A strand-borne glutamate gives this site its character: an acidic side chain facing the binder, with a second glutamate on a neighbouring stretch and hydrophobic loop residues between them. The site belongs to a MaoC-like domain-containing protein from Paracoccaceae, and the binder is a nanobody. All structures and binding outcomes here are calculated; none comes from an experiment.

Target sequence: MTLQDGSVLPLIEKTLTPVDLMAYGAATWDWYACHYNDAAARDLGLPAPFVDGQMWGAWFARQLRAHFGPQAFVKAMKLRYHAMCFAGDHVICSGVIGRVQQRNDGHELEVTQQIEKSGTRVATCTSVVLLPKHSALKEGLRT

Starting nanobody sequence: QVQLVESGGGLVQPGRSLRLSCAASGYISGNTLMAWYRQAPGKQRELVASISSRGYTDYADSVKGRFTISRDNGKNTVYLQMNSLKPEDTAVYYCNVNRNGYWGQGTQVTVSS

This is the structural model for those sequences.
């Protein structure tokens, strides 16, 4: 785990399937048909079911948790949505640690993340992540 | 620390070819998006091409059909084959990992008679 300013997070990439969109809807109880039904999407003039933008928030949170571990606290996330994304699209989620501030109780990190498809920005997120001091937490767990 | 080292730039005549290479040294955890950007004097830096660890590529419209990006995941190395070079391709070419992440120092490509 790297805490230095400018460090990159491991990339997440996937070609989206209708199943991916349906699985998110099931997990959040979001059954709006245009997210998983071709006919509903066509009725709106869209080429395919489109991604619920809240799904990107879950992807950003997953990337943060995977990199910083379960002891990290995501204090804030500021999301912006820039473009629609559909089943069949290949998406890439990337992230970079921006500012690292030392605190008495650990580190405060600013992380910037984005989702893109075909070089086009789909969604962005700026997050504040709190990491407790590693040695203090390890000592507490060993008691 | 990660260092990106570009090579293969130079002066060539219009219509000729060059092959750029960029090797990443140091540890980069996980999958990466590797890219080439370029910046001509007085212009903003622009994306030329990018390639993901899984081989998905994107190209600027101005280079489609002439340039080919490729990578060797085992060596953390990205290449740019530049064919049919034009004077407007003259720029400093920069290697990049993960967009806002790591940057190389750049290599000059000059296309002139």
């Amino acid at each position: 785990m790297t805490l230095q300013d400018g460090s990159v997070l491991p990339l997440i990439e996937k070609t989206l399937t209708p199943v991916d969109l349906m699985a998110y809807g099931a997990a959040t109880w979001d059954w709006y048909a245009c997210h998983y039904n071709d006919a509903a999407a066509r009725d709106l003039g869209l080429p395919a079911p489109f991604v619920d933008g809240q799904m990107w928030g879950a992807w950003f949170a997953r990337q943060l948790r995977a990199h910083f571990g379960p002891q990290a606290f995501v204090k804030a996330m500021k999301l912006r949505y820039h473009a629609m994304c559909f089943a069949g699209d290949h998406v890439i989620c990337s992230g970079v640690i921006g500012r690292v501030q030392q605190r008495n109780d650990g580190h405060e990190l600013e992380v910037t993340q984005q989702i893109e498809k075909s070089g086009t920005r789909v969604a962005t997120c700026t997050s504040v992540v709190l990491l407790p001091k590693h040695s203090a937490l390890k000592e507490g767990l060993r008691t | 620390q990660v260092q990106l080292v570009e090579s293969g730039g130079g002066l060539v005549q219009p219509g000729r070819s060059l092959r750029l290479s960029c090797a990443a040294s140091g540890y980069i955890s996980g999958n990466t998006l590797m890219a080439w950007y370029r910046q001509a004097p007085g212009k903003q830096r622009e994306l030329v091409a990018s390639i993901s660890s899984r081989g998905y590529t994107d190209y600027a419209d101005s280079v489609k059909g002439r340039f080919t990006i490729s990578r060797d995941n085992g060596k953390n190395t990205v290449y740019l084959q530049m064919n049919s070079l034009k004077p407007e391709d003259t720029a400093v070419y920069y290697c990049n990992v993960n967009r806002n992440g790591y940057w190389g120092q750049g290599t000059q490509v000059t296309v002139s008679s």

Numbering runs sequentially along each chain. The two acids are target Glu116 and Glu13. In the starting model, binder Arg99 in CDR3 forms a salt bridge with Glu116, while Ser52 and Arg54 in CDR2 meet Glu13. Asn31 and Leu33 in CDR1 lie against target Leu11, and Asn98 in CDR3 reaches Val8 and Leu9. Each variant below is compared with the incumbent, the best design so far.

The variant G30Y, S52H alters two loops. Binder Gly30, in CDR1, only grazes target Pro10; Ser52, in CDR2, hydrogen-bonds to Glu13. Judged against the incumbent, the variant's predicted hold on the target is looser, and the incumbent stays. Neither new side chain is placed reliably, so their contacts cannot be read. Both are much larger than the residues they replace, and crowding is a possible cause, though the two changes are not separated.

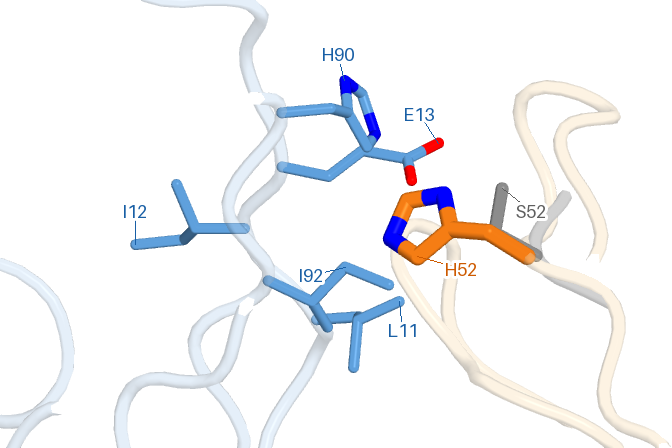
S52H laid onto the earlier design's pose, with target Leu11, Ile12, Glu13, His90 and Ile92; the old side chain is gray, the new one orange and the target's residues blue. Each close-up shows one of several predicted models, with close polar atoms joined by dashes; a bond that most other predictions lack is treated as absent in the text.

The variant Y56R, D58R, Y102L touches CDR2 and CDR3. Binder Tyr56 stacks against target His90, Asp58 packs on Ser118 and hydrogen-bonds to the backbone of Gly119, and Tyr102 lies on Ser7 and Val8. Under this variant, interaction with the target is predicted to be disfavoured, so the incumbent is kept. The model gives no dependable position for the new residues. The likely cost is the loss of two aromatic rings and a reversal of charge at position 58, but the share of each is unknown.

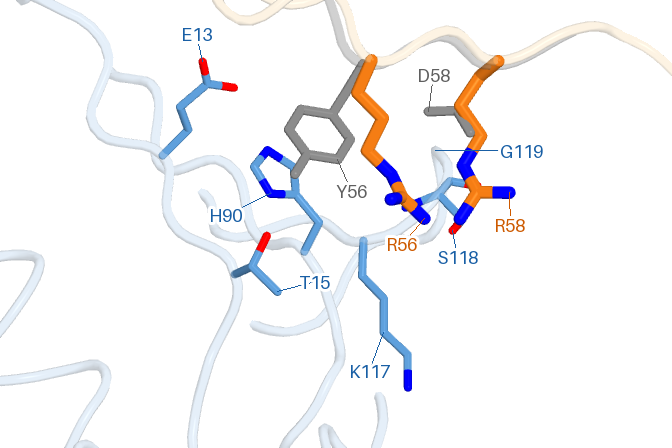
D58R and Y56R laid onto the earlier design's pose, with target Glu13, Thr15, His90, Lys117, Ser118 and Gly119.

The variant G30S, N31D makes two small changes in CDR1. Gly30 still only grazes Pro10, and binder Asn31 pairs backbone to backbone with target Leu11. For this binder, the pair is predicted to help binding, and both changes are carried forward. Asp31 keeps the backbone pairing and now packs on Pro10, while Ser30 makes no lasting contact; elsewhere, binder Val97 settles on Val8. The added packing may contribute, but the pair does not show which change matters.

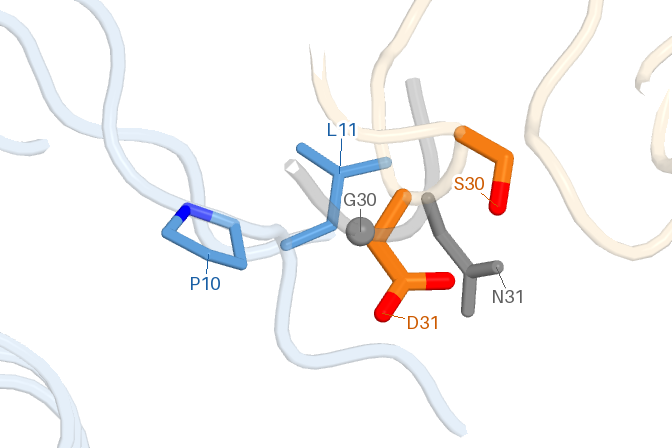
N31D and G30S, with target Pro10 and Leu11.

The variant N100F replaces a polar CDR3 residue with an aromatic one. Binder Asn100 has only a marginal contact with target Val96. The binder bearing N100F is predicted to engage the target less tightly than the incumbent does, and it is not adopted. Phe100 actually covers more surface, packing on Gly95, Val96, Thr112, Gln113 and Gln114, and Tyr102 gains a hydrogen bond to the backbone of Gly6. Against that, Arg54 loses its backbone hydrogen bond to Glu13. These contacts do not clearly explain the decline.

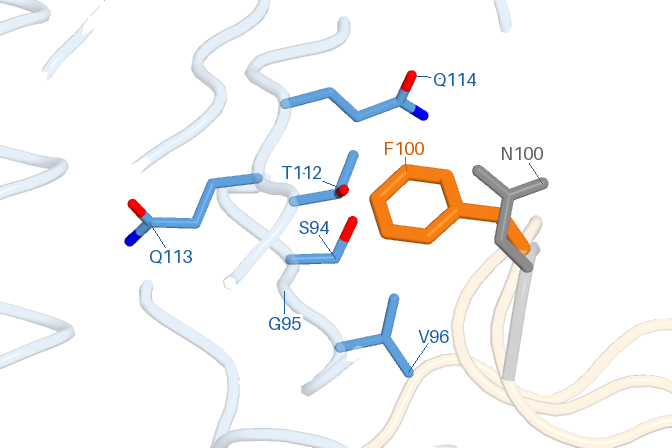
N100F, with target Ser94, Gly95, Val96, Thr112, Gln113 and Gln114.

The variant N98Q lengthens one CDR3 side chain while keeping its amide. Binder Asn98 packs on target Val8 and hydrogen-bonds to the backbone of Leu9. Predicted engagement of the target by the N98Q variant wanes sharply, leaving the incumbent in place. Gln98 has no trustworthy placement. Since the chemical group is unchanged, the extra length is the likely problem.

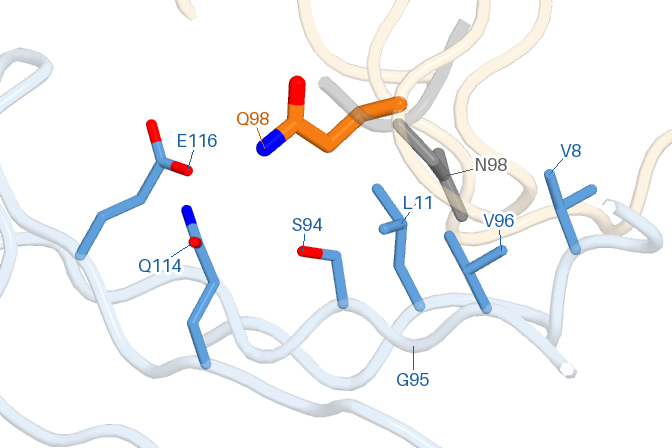
N98Q laid onto the earlier design's pose, with target Val8, Leu11, Ser94, Gly95, Val96, Gln114 and Glu116.

The variant D31Q, R54H, R99Y changes all three CDRs. Binder Asp31 packs on Pro10 and pairs with the backbone of Leu11; Arg54 packs on Glu13 and hydrogen-bonds to it through both backbone and side chain; Arg99 holds its salt bridge with Glu116. Relative to the incumbent, the trio seems, in the prediction, to strongly disfavor complex formation, and it is dropped. The new contacts cannot be resolved. Losing arginine's positive charge beside both target acids is a plausible cause, though no single change can be blamed.

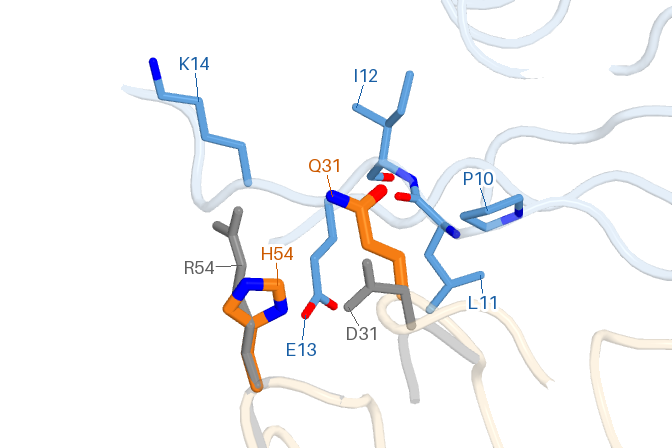
D31Q and R54H laid onto the earlier design's pose, with target Pro10, Leu11, Ile12, Glu13 and Lys14.

The variant R54L tests that CDR2 position by itself. Binder Arg54 has the same packing and paired hydrogen bonds with target Glu13 as before. Judged against the incumbent, the variant's predicted hold is neither firmer nor looser, and the incumbent remains. Leu54 keeps the backbone hydrogen bond and the packing but loses the side-chain one, while the backbone of Ser53 gains a hydrogen bond to Glu13. That gain may offset the loss.

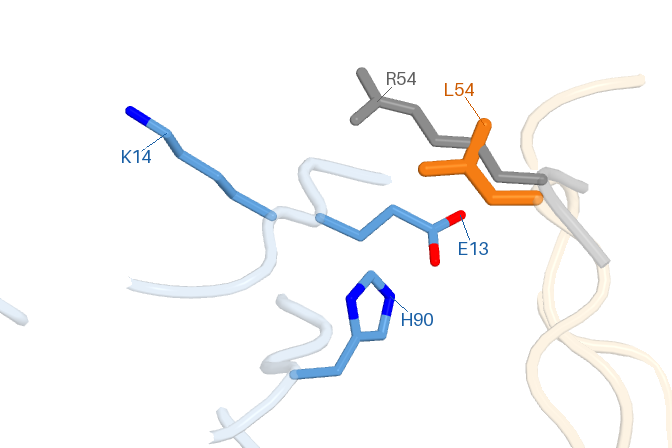
R54L, with target Glu13, Lys14 and His90.

The variant D31A, R99M, G101L combines one CDR1 change with two in CDR3. Asp31 and Arg99 hold the contacts already described, and binder Gly101 sits lightly beside target Gly6, Val8 and Val96. Under this variant, interaction with the target is predicted to be strongly disfavoured, and nothing is carried forward. None of the three new residues has a clear placement. Methionine cannot replace arginine's charge opposite Glu116, but the combination leaves the main cause open.

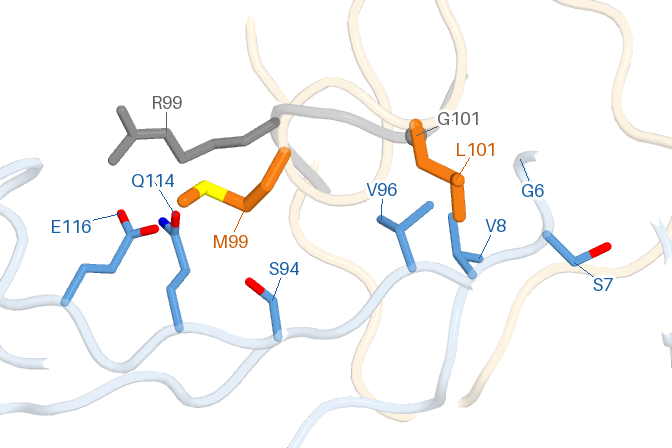
R99M and G101L laid onto the earlier design's pose, with target Gly6, Ser7, Val8, Ser94, Val96, Gln114 and Glu116.

The variant G101L isolates the glycine change. Binder Gly101 has only light contact with target Gly6, Val8 and Val96. For this binder, G101L is predicted to hinder binding severely, and the incumbent stands. Leu101 is not modelled with certainty. A bulky side chain where glycine has none probably crowds the loop, and this change alone is enough for a large loss.

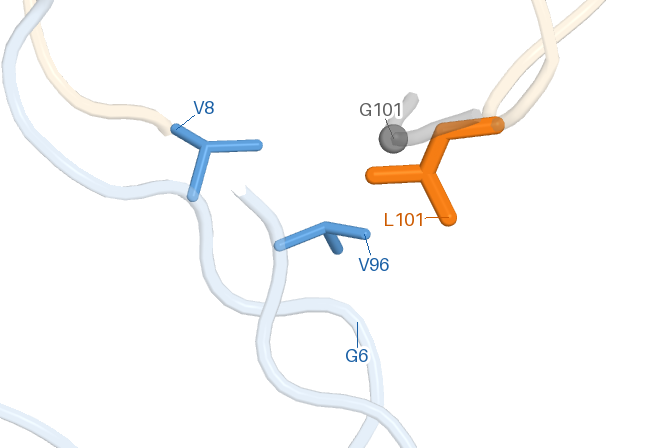
G101L, with target Gly6, Val8 and Val96.

The variant T32V, G101S pairs a CDR1 change with a smaller substitution at position 101. Binder Thr32 lies at the margin of target Val8 and Leu11; Gly101 is as before. The binder bearing these changes is predicted to engage the target more tightly than the incumbent does, and both are kept. Val32 holds the same marginal position and Ser101 makes no lasting contact. Nearby, Asn100 packs on Val96 and hydrogen-bonds to the backbone of Gly6, while Tyr102 moves from Ser7 and Val8 to Asp5. The gain may come through this rearranged CDR3, but the two changes are not separated.

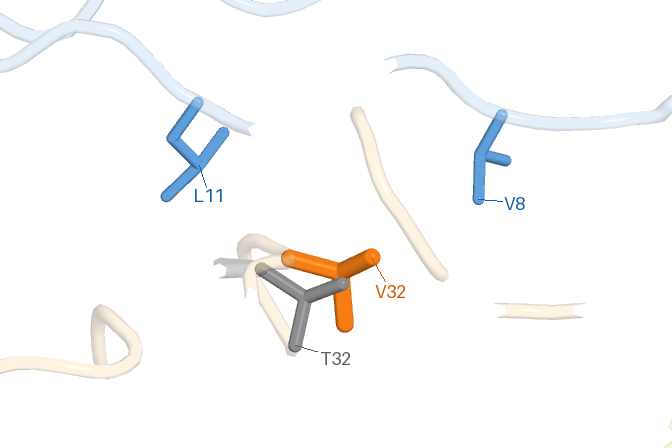
T32V, with target Val8 and Leu11.

The variant D31N exchanges an acid for its neutral amide. Binder Asp31 packs on target Pro10 and Leu11 and pairs with the Leu11 backbone, but its negative charge lies close to that of Glu13. Predicted engagement of the target by the D31N variant intensifies, and Asn31 joins the incumbent. It keeps every favourable contact and adds a side-chain hydrogen bond to the backbone of Leu11. Relief of like-charge repulsion is a likely further benefit.

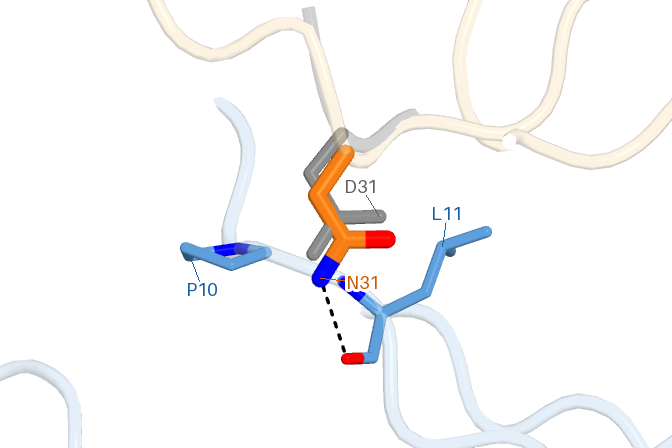
D31N, with target Pro10 and Leu11.

The variant N31W, Y102L places a large aromatic in CDR1 and removes one from CDR3. Binder Asn31 has the Pro10 and Leu11 contacts just described; Tyr102 has no lasting contact in this incumbent. Relative to the incumbent, the pair seems, in the prediction, to strongly disfavor complex formation, and it is rejected. The whole pose shifts: Trp31 packs on Ser94, Gly95, Val96, Thr112, Gln113 and Gln114, and Asp58 loses its hydrogen bond to Gly119. Tryptophan is probably too large for the original position, although Y102L may also contribute.

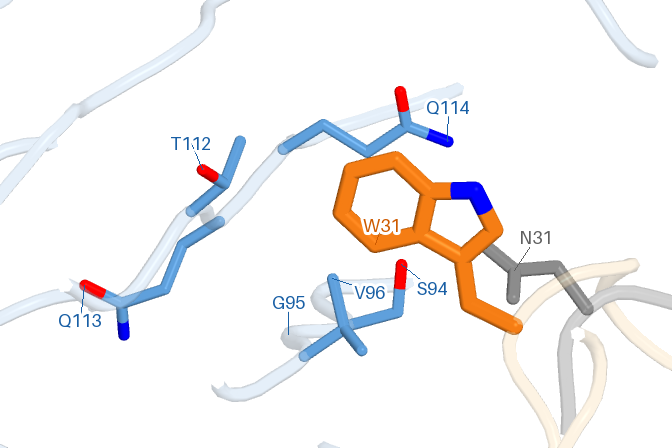
N31W, with the old binder laid onto the new pose and target Ser94, Gly95, Val96, Thr112, Gln113 and Gln114.

The variant I28Y, D58N, R99H spans all three CDRs. Binder Ile28 has no lasting contact; Asp58 packs on target Ser118 and hydrogen-bonds to the Gly119 backbone; Arg99 packs on Gln114 and bridges to Glu116. Judged against the incumbent, the variant's predicted hold is firmer, and all three changes are adopted. His99 hydrogen-bonds to and packs on both Gln114 and Glu116. Asn58 keeps only its packing, Tyr28 remains without lasting contact, and Asn100 now packs on Gly6. The polar, aromatic histidine may suit this patch, but its effect is not isolated.

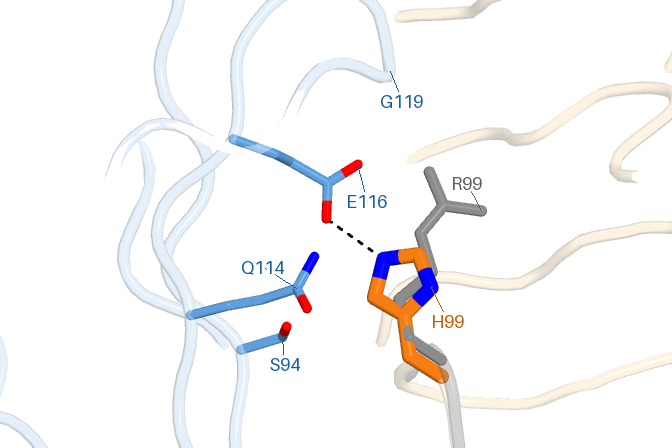
R99H, with target Ser94, Gln114, Glu116 and Gly119.

The variant N98L, N100H changes two CDR3 asparagines. Binder Asn98 packs on target Val8 and Ser94 and hydrogen-bonds to the backbones of Leu9 and Gly95; Asn100 packs on Gly6 and Val96 and hydrogen-bonds to the Gly6 backbone. Under this variant, interaction with the target is predicted to be strongly disfavoured, so the incumbent holds. Leu98 and His100 keep only slight contacts, and His99 turns from Gln114 toward Ser94 and Gly95. Leucine's side chain cannot form the lost hydrogen bonds, a likely part of the cost.

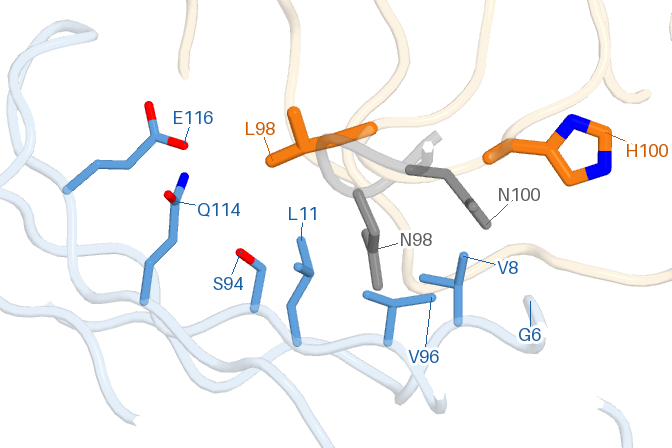
N98L and N100H, with target Gly6, Val8, Leu11, Ser94, Val96, Gln114 and Glu116.

The variant N98L makes the leucine change alone. Binder Asn98 has the same packing and two backbone-directed hydrogen bonds. For this binder, N98L is predicted to hinder binding severely, and Asn98 is retained. Leu98 has no secure placement, but the loss of the amide's polarity is the probable reason, and this single change suffices for a large decline.

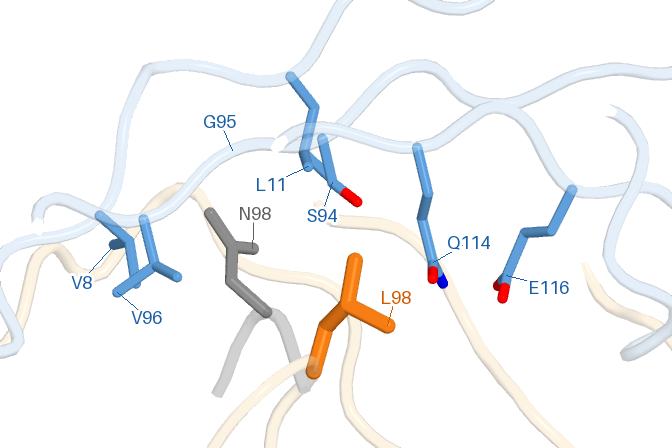
N98L, with target Val8, Leu11, Ser94, Gly95, Val96, Gln114 and Glu116.

The variant S53H enlarges a CDR2 side chain. Binder Ser53 hydrogen-bonds to target Glu13. The binder bearing S53H is predicted to engage the target about as tightly as the incumbent does, so there is no reason to replace it. His53 merely skims Leu11 and Glu13, and Arg54 loses its side-chain hydrogen bond to the Glu13 backbone. Why these losses carry no visible penalty is unclear from the contacts.

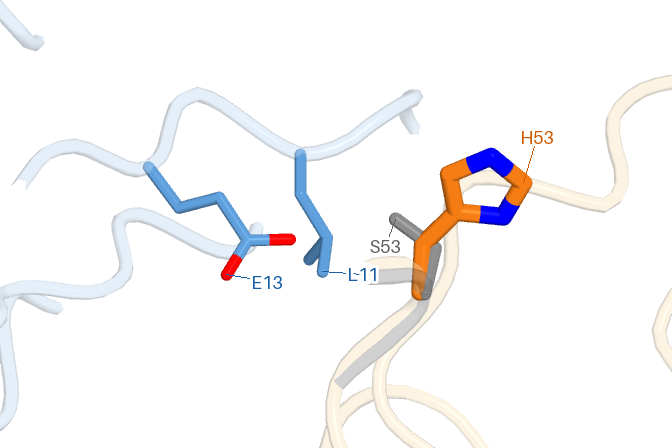
S53H, with target Leu11 and Glu13.

The overall best is therefore the incumbent that combines I28Y, G30S, T32V, D58N, R99H and G101S, with asparagine restored at position 31. It is predicted to bind far better than the starting design.

Final nanobody sequence: QVQLVESGGGLVQPGRSLRLSCAASGYYSSNVLMAWYRQAPGKQRELVASISSRGYTNYADSVKGRFTISRDNGKNTVYLQMNSLKPEDTAVYYCNVNHNSYWGQGTQVTVSS

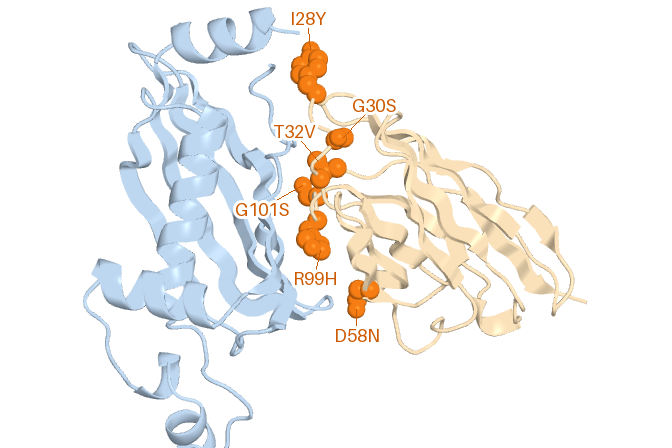
The whole final complex, with the target in pale blue, the binder in pale orange and the side chains that differ from the start as orange spheres.

For this target, the predictions favor a CDR3 that is compact and polar. Position 98 carries the clearest requirement: asparagine, since both a longer amide and a hydrophobic leucine are predicted to be very costly. Position 101 needs a small residue; leucine should be avoided, while serine is accepted alongside T32V. Opposite Glu116, position 99 seems to want a side chain able to pair with an acid. Arginine and histidine both appear in successful designs, whereas tyrosine and methionine appear only in poor combinations. Asparagine also suits position 100 better than phenylalanine.

In CDR1, position 31 favors a compact, neutral, polar residue against Pro10 and Leu11. Asparagine outperforms aspartate in the direct comparison, though aspartate did accompany an earlier gain with G30S; tryptophan is best avoided, with the caution that it was tried only in a pair. In CDR2, the contacts with Glu13 tolerate single changes at positions 53 and 54. Tyr56 against His90 is worth keeping, but its value has not been tested alone.